Reading a nanobody interface through its substitutions

The target, a Demequina protein with a regulator of ribonuclease activity B domain: MGLFSSLTGGRRKRVEPYGLWSDDAEQLERFVERGGAAEVPRDSEFSVSFSKEEAAREAGKALAEQRMRGELVAPSHGVDEWSILIYGRDQPLVPDFLRETVDMVERVAAEHGGEYEGWVAMYTAQEKAEWGVEPLFED

The starting nanobody: EVQLQASGGGLVQAGGSLRLSCAASRSNRLFKAMGWYRQAPGKQRELVASINNDGTTKYPDSVKGRFAISRDNAENTVYLQMNSLKPEDTAVYYCNTETRYGDHFWGQGTQVTVSS

Folding the sequences together gives this model.
């Protein structure tokens, strides 16, 4: 049985059988429950954050050395930290991919004083059409 | 993962006002916008207000001029000020955030009831 990880002061735990953080596992479950086909390759993004620019830039170099593609984003518009968006291009949302990617980005972020902030993934046009919800903004 | 906590619903007489709030557990770069939807019994969920990261807002004609969305970046909170409320505004109101890929994360609904 899963626990309320946010209520335990931010301590997270890995859940079996995939070894994912519990909140990442819950997010994947929701994706599948909404009709997402996890085996279908798709783009995804992972976010890490830093309070200082130099830490983010050093982490960015370390991620590039691990052959991760990413974008450095300065604080703006209510996000008061430096961020790196790490791209998973054309990858299935299988636990091995998610686990390996999260482990890598979180480790590099932690080594530079940053934090892992989560992930999002692209839905196919067919999957989105089944949602029936008007987007917050057109485009 | 972001958590959304909505509050501020209740019972109000027609012509009255309510202010809804939605606190996000964090702000990060994966989300492009926040907003409010509502769903009345027997109807589809509909957008009533949205605000993007640069502060641009959007409203459908049914609430334009009566509802105002705003954001407090220091608190990671969005608000919906609802003025001149009408019985047809009665619905469950849901806070929402949208990723750049069009996925939505939802808060729990809060009931707004406008009596005549």
């Amino acid at each position: 049985m899963g626990l309320f990880s946010s209520l335990t002061g931010g301590r997270r735990k890995r859940v079996e059988p995939y070894g994912l953080w519990s909140d990442d596992a819950e997010q994947l479950e929701r994706f599948v429950e909404r009709g997402g086909a996890a085996e279908v390759p798709r783009d995804s993004e992972f976010s890490v954050s830093f309070s200082k620019e130099e830490a983010a830039r050093e982490a960015g170099k370390a991620l590039a050395e691990q052959r991760m593609r990413g974008e450095l984003v300065a604080p703006s518009h209510g996000v008061d930290e430096w961020s790196i968006l790490i791209y998973g291009r054309d990858q299935p949302l299988v636990p091995d991919f998610l686990r390996e990617t999260v482990d890598m980005v979180e480790r590099v972020a932690a080594e530079h004083g940053g934090e892992y902030e989560g992930w999002v993934a692209m839905y196919t046009a067919q999957e989105k059409a089944e949602w029936g919800v008007e987007p917050l903004f057109e485009d | 993962e972001v958590q959304l906590q909505a509050s501020g619903g209740g019972l109000v007489q027609a012509g009255g006002s309510l202010r809804l709030s939605c606190a996000a557990s964090r702000s990060n770069r994966l989300f492009k916008a926040m907003g409010w939807y509502r769903q009345a019994p027997g109807k589809q969920r509909e957008l009533v207000a949205s605000i993007n990261n640069d502060g641009t807002t959007k409203y459908p004609d049914s609430v334009k001029g009566r509802f105002a969305i705003s954001r407090d970046n220091a608190e990671n909170t969005v608000y919906l000020q609802m003025n001149s409320l009408k019985p047809e505004d009665t619905a469950v109101y849901y806070c929402n955030t949208e990723t750049r890929y069009g996925d939505h994360f939802w808060g729990q609904g809060t009931q707004v009831t406008v009596s005549s």

The site includes the target's strands around Glu45 and Val120, a loop around Ser76, nearby helices, and a tail running from Val133 to Asp139. All structures and outcomes here are computed, so read every effect on binding as a prediction.

Both chains are numbered sequentially, without antibody numbering conventions. Substitutions are always in the nanobody, and the residues they contact are the target's. Each variant is compared with the template, the best design so far.

1. CDR3's Gly102 grazes target Trp131, while His104 rests against Trp131 and Val133. What do G102H and H104Q do? Prediction: the variant ranks better and becomes the template. His102 meets Pro135 and Phe137 and hydrogen-bonds to Asp139; Gln104 keeps only a backbone bond to Arg34. The added grip on the tail may explain the gain.

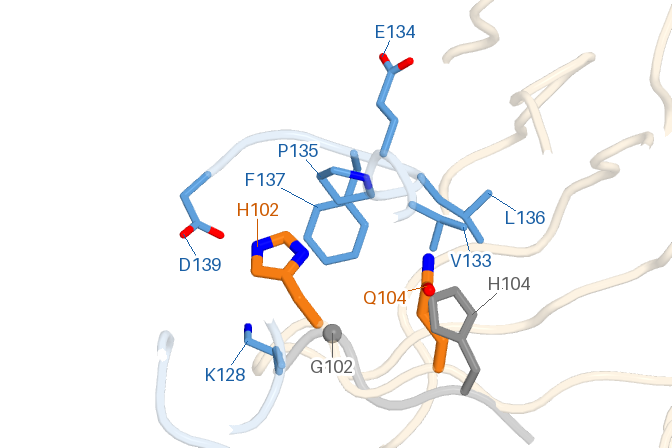
G102H and H104Q near target Pro135, Phe137 and Asp139, with old side chains gray, new ones orange and target residues blue. Here and below, any dashes link polar atoms that lie close in one sampled model; the text goes by what most predictions agree on, which may be fewer bonds.

2. Arg26 brushes target Glu117, Asn96 brushes Leu136, and Gly55 has no steady partner. How do R26T, G55T and N96F fare? Prediction: far worse. Phe96 leans on Leu136, but nanobody Tyr37 loses its hold on Glu134 and Leu136, suggesting that the ring crowds the tail.

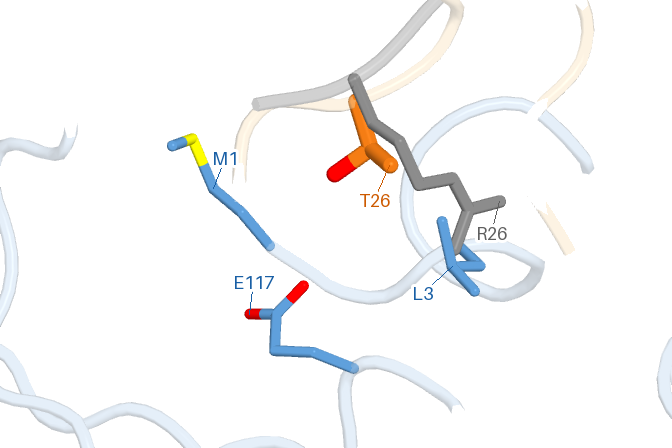
R26T beside target Glu117.

3. Leu30 in CDR1 lies across target Glu45, Ser47 and Gly118 to Val120, while His102 holds the tail. What follows from L30F with H102G? Prediction: this pair ranks worse. Phe30 keeps leucine's partners and adds Phe46, but Gly102 gives up Pro135, Phe137 and Asp139, the likelier cost.

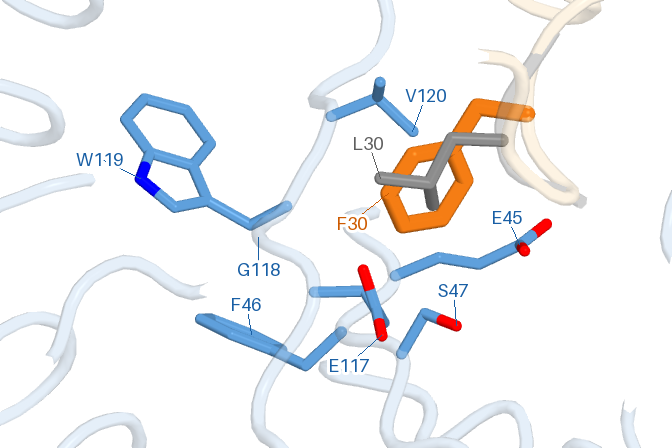
L30F among target Glu45, Phe46, Ser47 and Trp119.

4. Arg29 lies against target Val73, Val79 and Leu85 and hydrogen-bonds to Ala74 and Ser76. Leu30 sits on the strands, and Tyr101 spans Asp43 to Glu45 and Val120 to Met122. What about R29I, L30F and Y101V? Prediction: the ranking is far worse, with no reliable placement of the nanobody. Isoleucine cannot make arginine's side-chain bonds and valine covers less than tyrosine, but the effects cannot be separated.

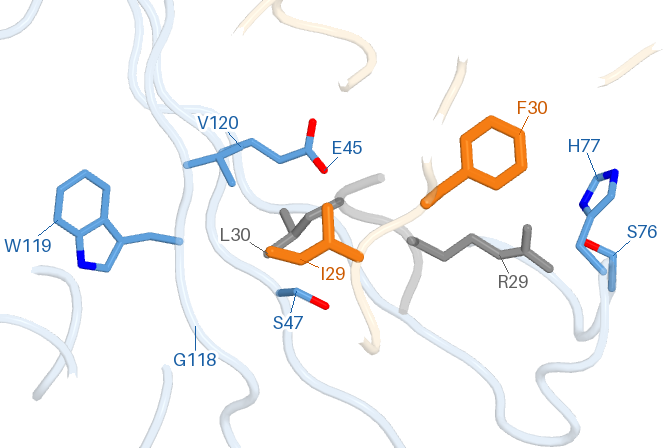
R29I and L30F near target Ser47, Ser76 and Trp119.

5. Ser27, Gly35 and Asp54 only skim the target, at Gly78 and Val79, Leu136, and His77 respectively. How does it respond to S27K, G35M and D54F? Prediction: the variant ranks far worse, and its binding position is uncertain. All add bulk, so crowding is possible, though the contacts identify no cause.

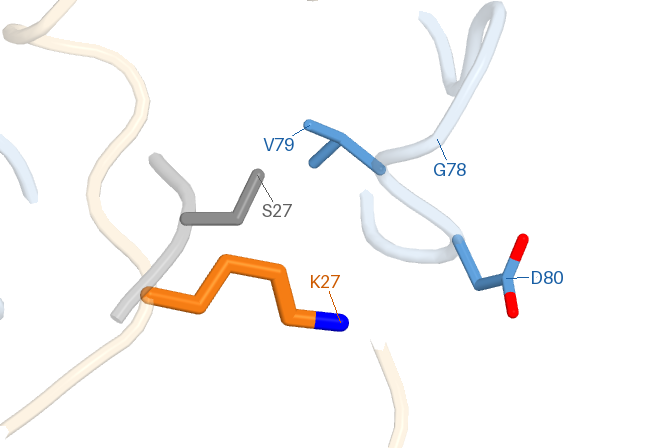
S27K beside target Gly78, Val79 and Asp80.

6. Ser27 borders target Gly78 and Val79, while Leu30 and Tyr101 both cover Glu45 and Val120. Where do S27Y, L30V and Y101F lead? Prediction: to a far worse rank and no trustworthy arrangement. A large residue at 27 or a shorter one at 30 might spoil CDR1's fit, but no substitution is isolated.

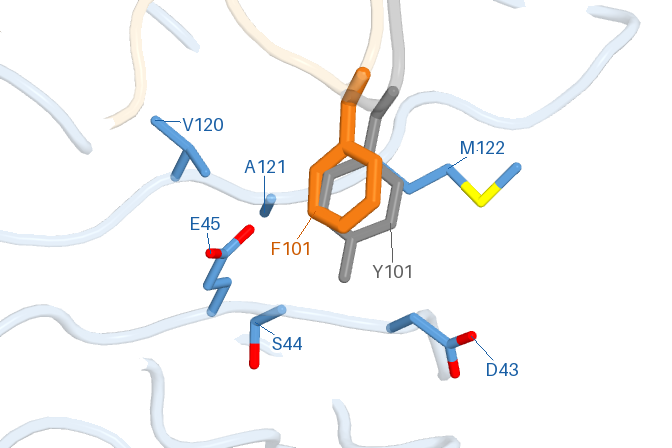
Y101F near target Asp43, Glu45, Val120 and Met122.

7. Ser50 in CDR2 touches target Leu136 and hydrogen-bonds to its backbone. What does S50Y do alone? Prediction: it ranks worse. Tyr50 reaches Phe137, but the Leu136 bond disappears and the nanobody shifts. A small hydroxyl side chain seems to suit this spot beside the tail's backbone.

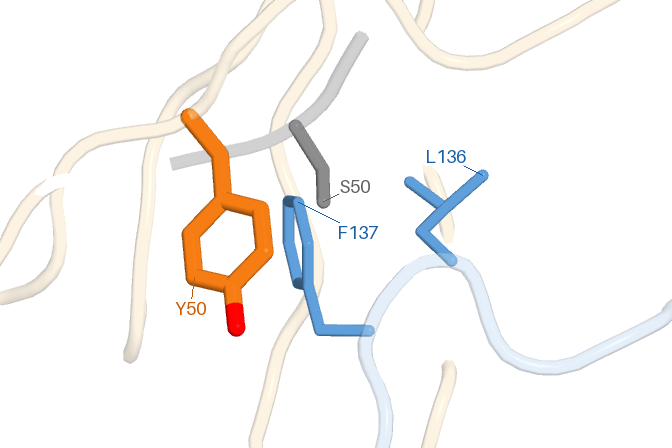
S50Y beside target Leu136 and Phe137.

8. His102 contacts target Pro135 and Phe137 and bonds to Asp139. How does another ring, H102Y, compare? Prediction: worse than the template. Tyr102 bonds to the backbone of Asp139 but leaves Pro135 and Phe137. The more compact histidine probably combines packing and hydrogen bonding more easily.

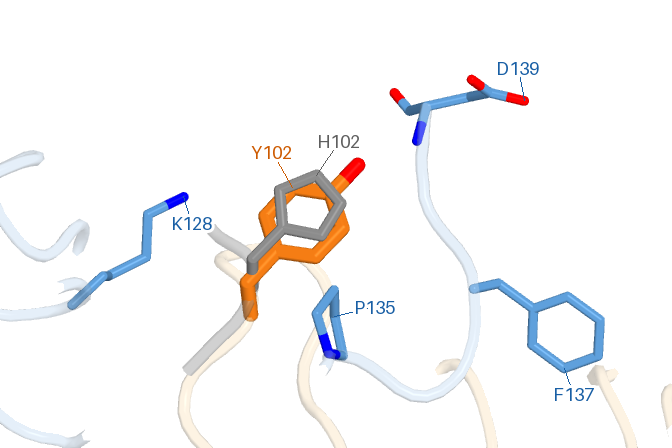
H102Y near target Pro135, Phe137 and Asp139.

9. Asn52 grazes target Leu136 and Phe137, Asp54 grazes His77, and Arg100 forms a salt bridge with Glu45 and a hydrogen bond with Tyr87. What comes of N52L, D54Q and R100V? Prediction: a better rank, and a new template. Leu52 settles against Phe137 and Gln54 against His77, while Val100 makes only faint contacts. Closer packing in CDR2 may outweigh the lost salt bridge.

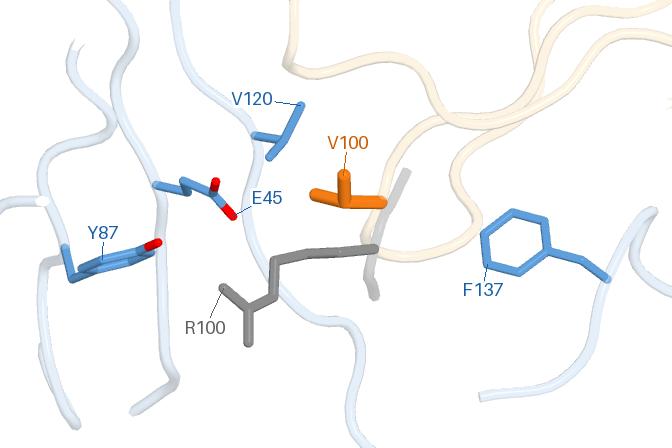
R100V near target Glu45, Tyr87, Val120 and Phe137.

10. Asn28 sits against target Glu117 and hydrogen-bonds to its backbone. What happens with N28F? Prediction: the variant ranks far worse. The nanobody shifts, with Phe28 on Glu45, Ser47, Trp119 and Val120, the patch its Leu30 covers in the template. Nanobody Arg29 loses its bonds to Ala74 and Ser76, so the ring appears to pull CDR1 out of register.

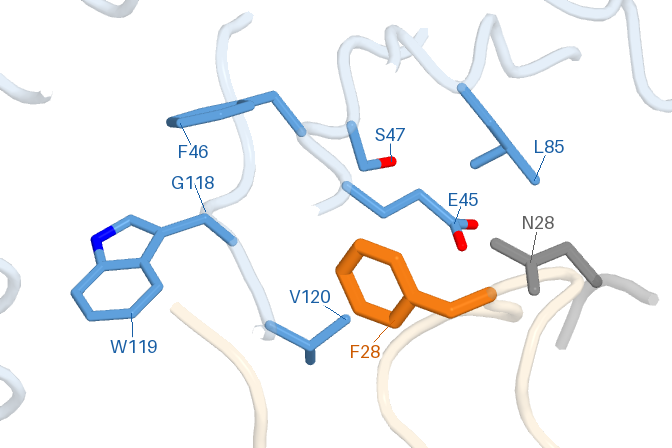
N28F near target Glu45, Ser47 and Trp119, with the old binder laid onto the new pose.

11. Gln54 rests on target His77, and Tyr101 covers Asp43 to Glu45 and Val120 to Met122. Do Q54E and Y101F matter? Prediction: together they rank better and are carried forward. Both keep the same partners, so the contacts leave the gain unexplained. Position 101 seems not to need a hydroxyl, which makes Y101F an unlikely sole cause in variant 6.

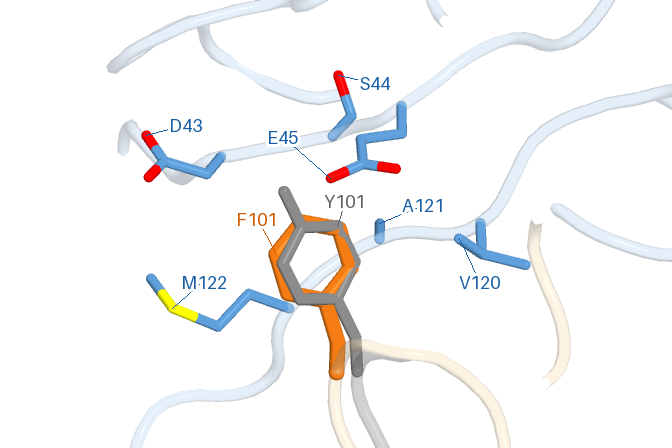
Y101F among target Asp43, Glu45, Val120 and Met122.

12. Gly35 lies lightly against target Leu136, and Phe105 rests on Arg30. What is the effect of G35F and F105D? Prediction: the design ranks worse. It docks differently, with Phe35 on Val133 and Asp105 lacking a steady partner. Either bulk beside the tail or the lost ring could be responsible.

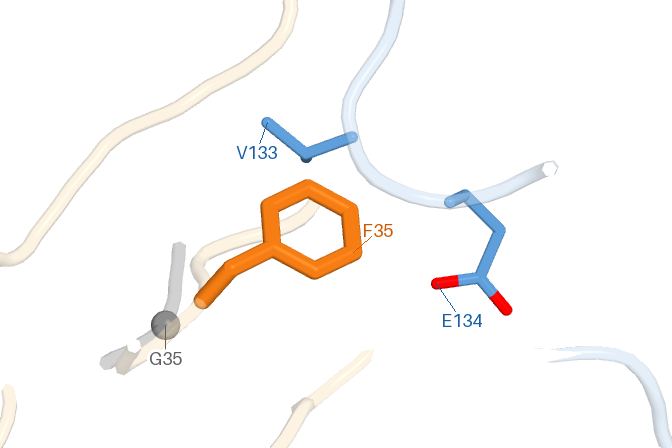
G35F near target Val133 and Glu134, with the old binder laid onto the new pose.

13. Asp103 forms salt bridges with target Arg30 and Arg34 and hydrogen-bonds to Tyr123. How does D103S fare? Prediction: it ranks better and joins the template. Ser103 stays against Tyr123 and bonds to the backbone of Ala121, while nanobody Phe105 gains contact with Gln27. Exposed salt bridges compete with water, so a snug neutral bond may be worth more here.

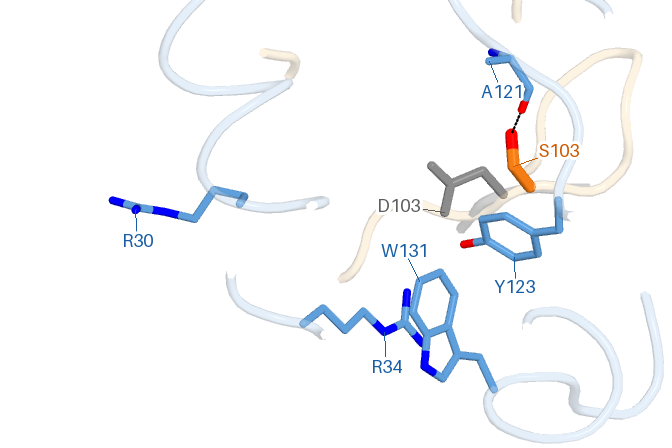
D103S among target Arg30, Arg34, Ala121 and Tyr123.

14. Val100 skims target Glu45 and Val120, and Phe105 leans on Gln27. What do V100H and F105Q bring? Prediction: a far worse rank. His100 makes only glancing contacts, Gln105 has no lasting partner, and nanobody Glu1 loses Asp23 and Gln27. The ring at 105 may steady this edge of the interface.

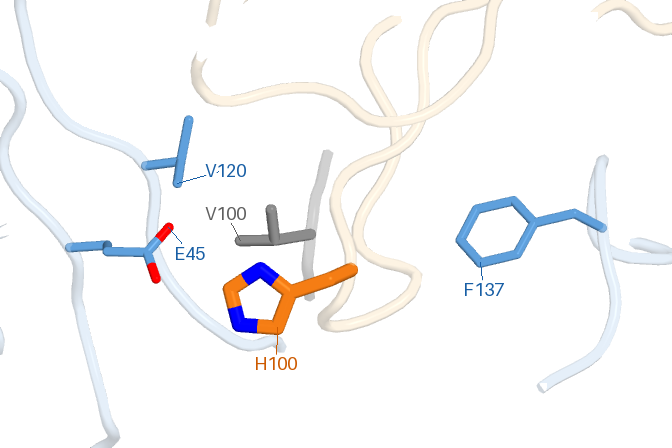
V100H near target Glu45, Val120 and Phe137.

15. Leu52 touches target Phe137, Asn53 brushes His77, and Glu98 lines Pro135 to Phe137, bonding to the Leu136 backbone. How do L52W, N53H and E98P compare? Prediction: they rank far worse. The nanobody shifts, Trp52 stays on Phe137, His53 loses steady contact, and Pro98 keeps only Phe137. Proline cannot donate a hydrogen bond and stiffens the loop, making it a plausible cause.

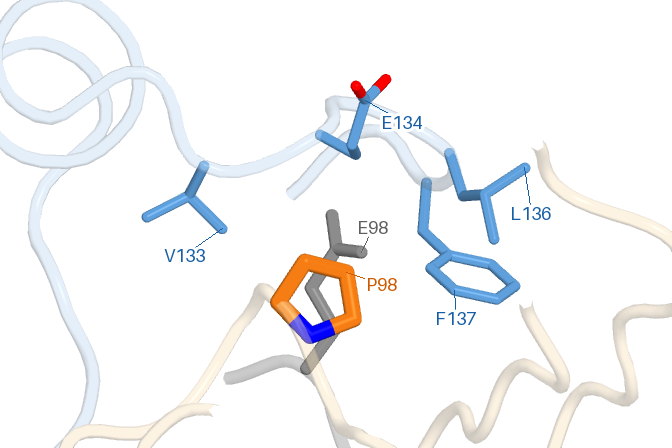
E98P near target Leu136 and Phe137, with the old binder laid onto the new pose.

16. Arg29 bonds to target Ala74 and Ser76, Lys58 forms a salt bridge with Glu134, and His102 bonds to Asp139. What results from R29H, K58I and H102V? Prediction: the variant ranks far worse and has no dependable docking position. Each substitution replaces a polar anchor, and any of them could contribute.

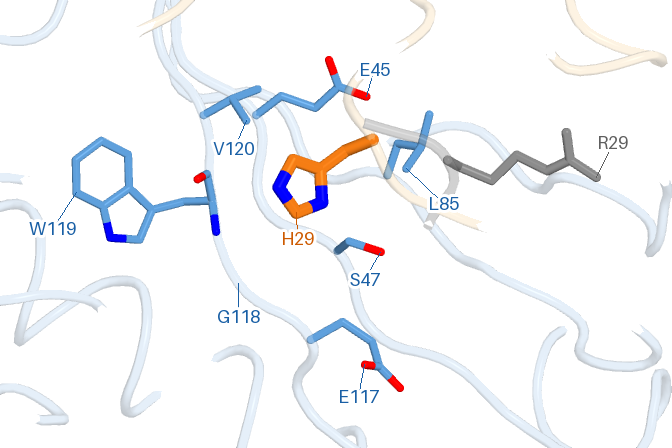
R29H with target Glu45, Ser47, Leu85 and Trp119.

The best design overall is variant 13, carrying N52L, D54E, R100V, Y101F, G102H, D103S and H104Q. It ranks far better than the start, and its interface is modeled with confidence.

Its sequence: EVQLQASGGGLVQAGGSLRLSCAASRSNRLFKAMGWYRQAPGKQRELVASILNEGTTKYPDSVKGRFAISRDNAENTVYLQMNSLKPEDTAVYYCNTETVFHSQFWGQGTQVTVSS

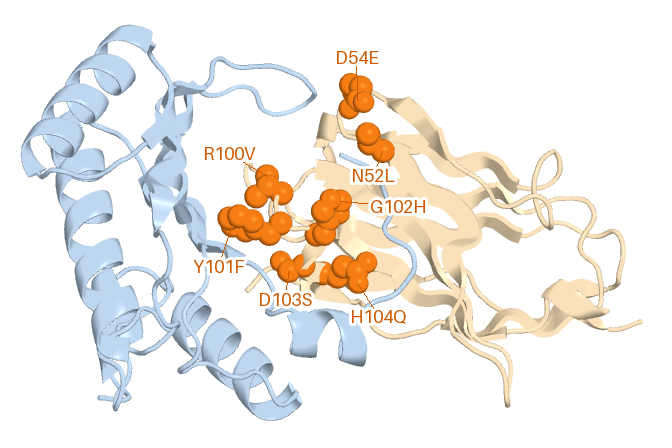
The final complex, target pale blue and nanobody pale orange, with side chains that differ from the start as orange spheres.

What does this target want? In CDR1, the predictions favor a small polar Asn28 at the target's Glu117 backbone, the long Arg29 bonding to the Ser76 loop, and hydrophobic Leu30 on the strands. In CDR3, they favor an aromatic ring at 101 over target Val120 to Met122, a small neutral serine at 103 by Ala121, and Phe105 against Gln27.

Along the target's tail, they favor nanobody Ser50 and Glu98 bonding to the Leu136 backbone, Lys58 pairing with Glu134, Leu52 against Phe137, and His102 reaching both Phe137 and Asp139. The salt bridges at nanobody positions 100 and 103 appear dispensable.

Single substitutions argue against phenylalanine at 28 and tyrosine at 50 or 102. Combined ones caution, less firmly, against bulk at 27, 35 or 96, proline at 98, and replacing Arg29 or Phe105.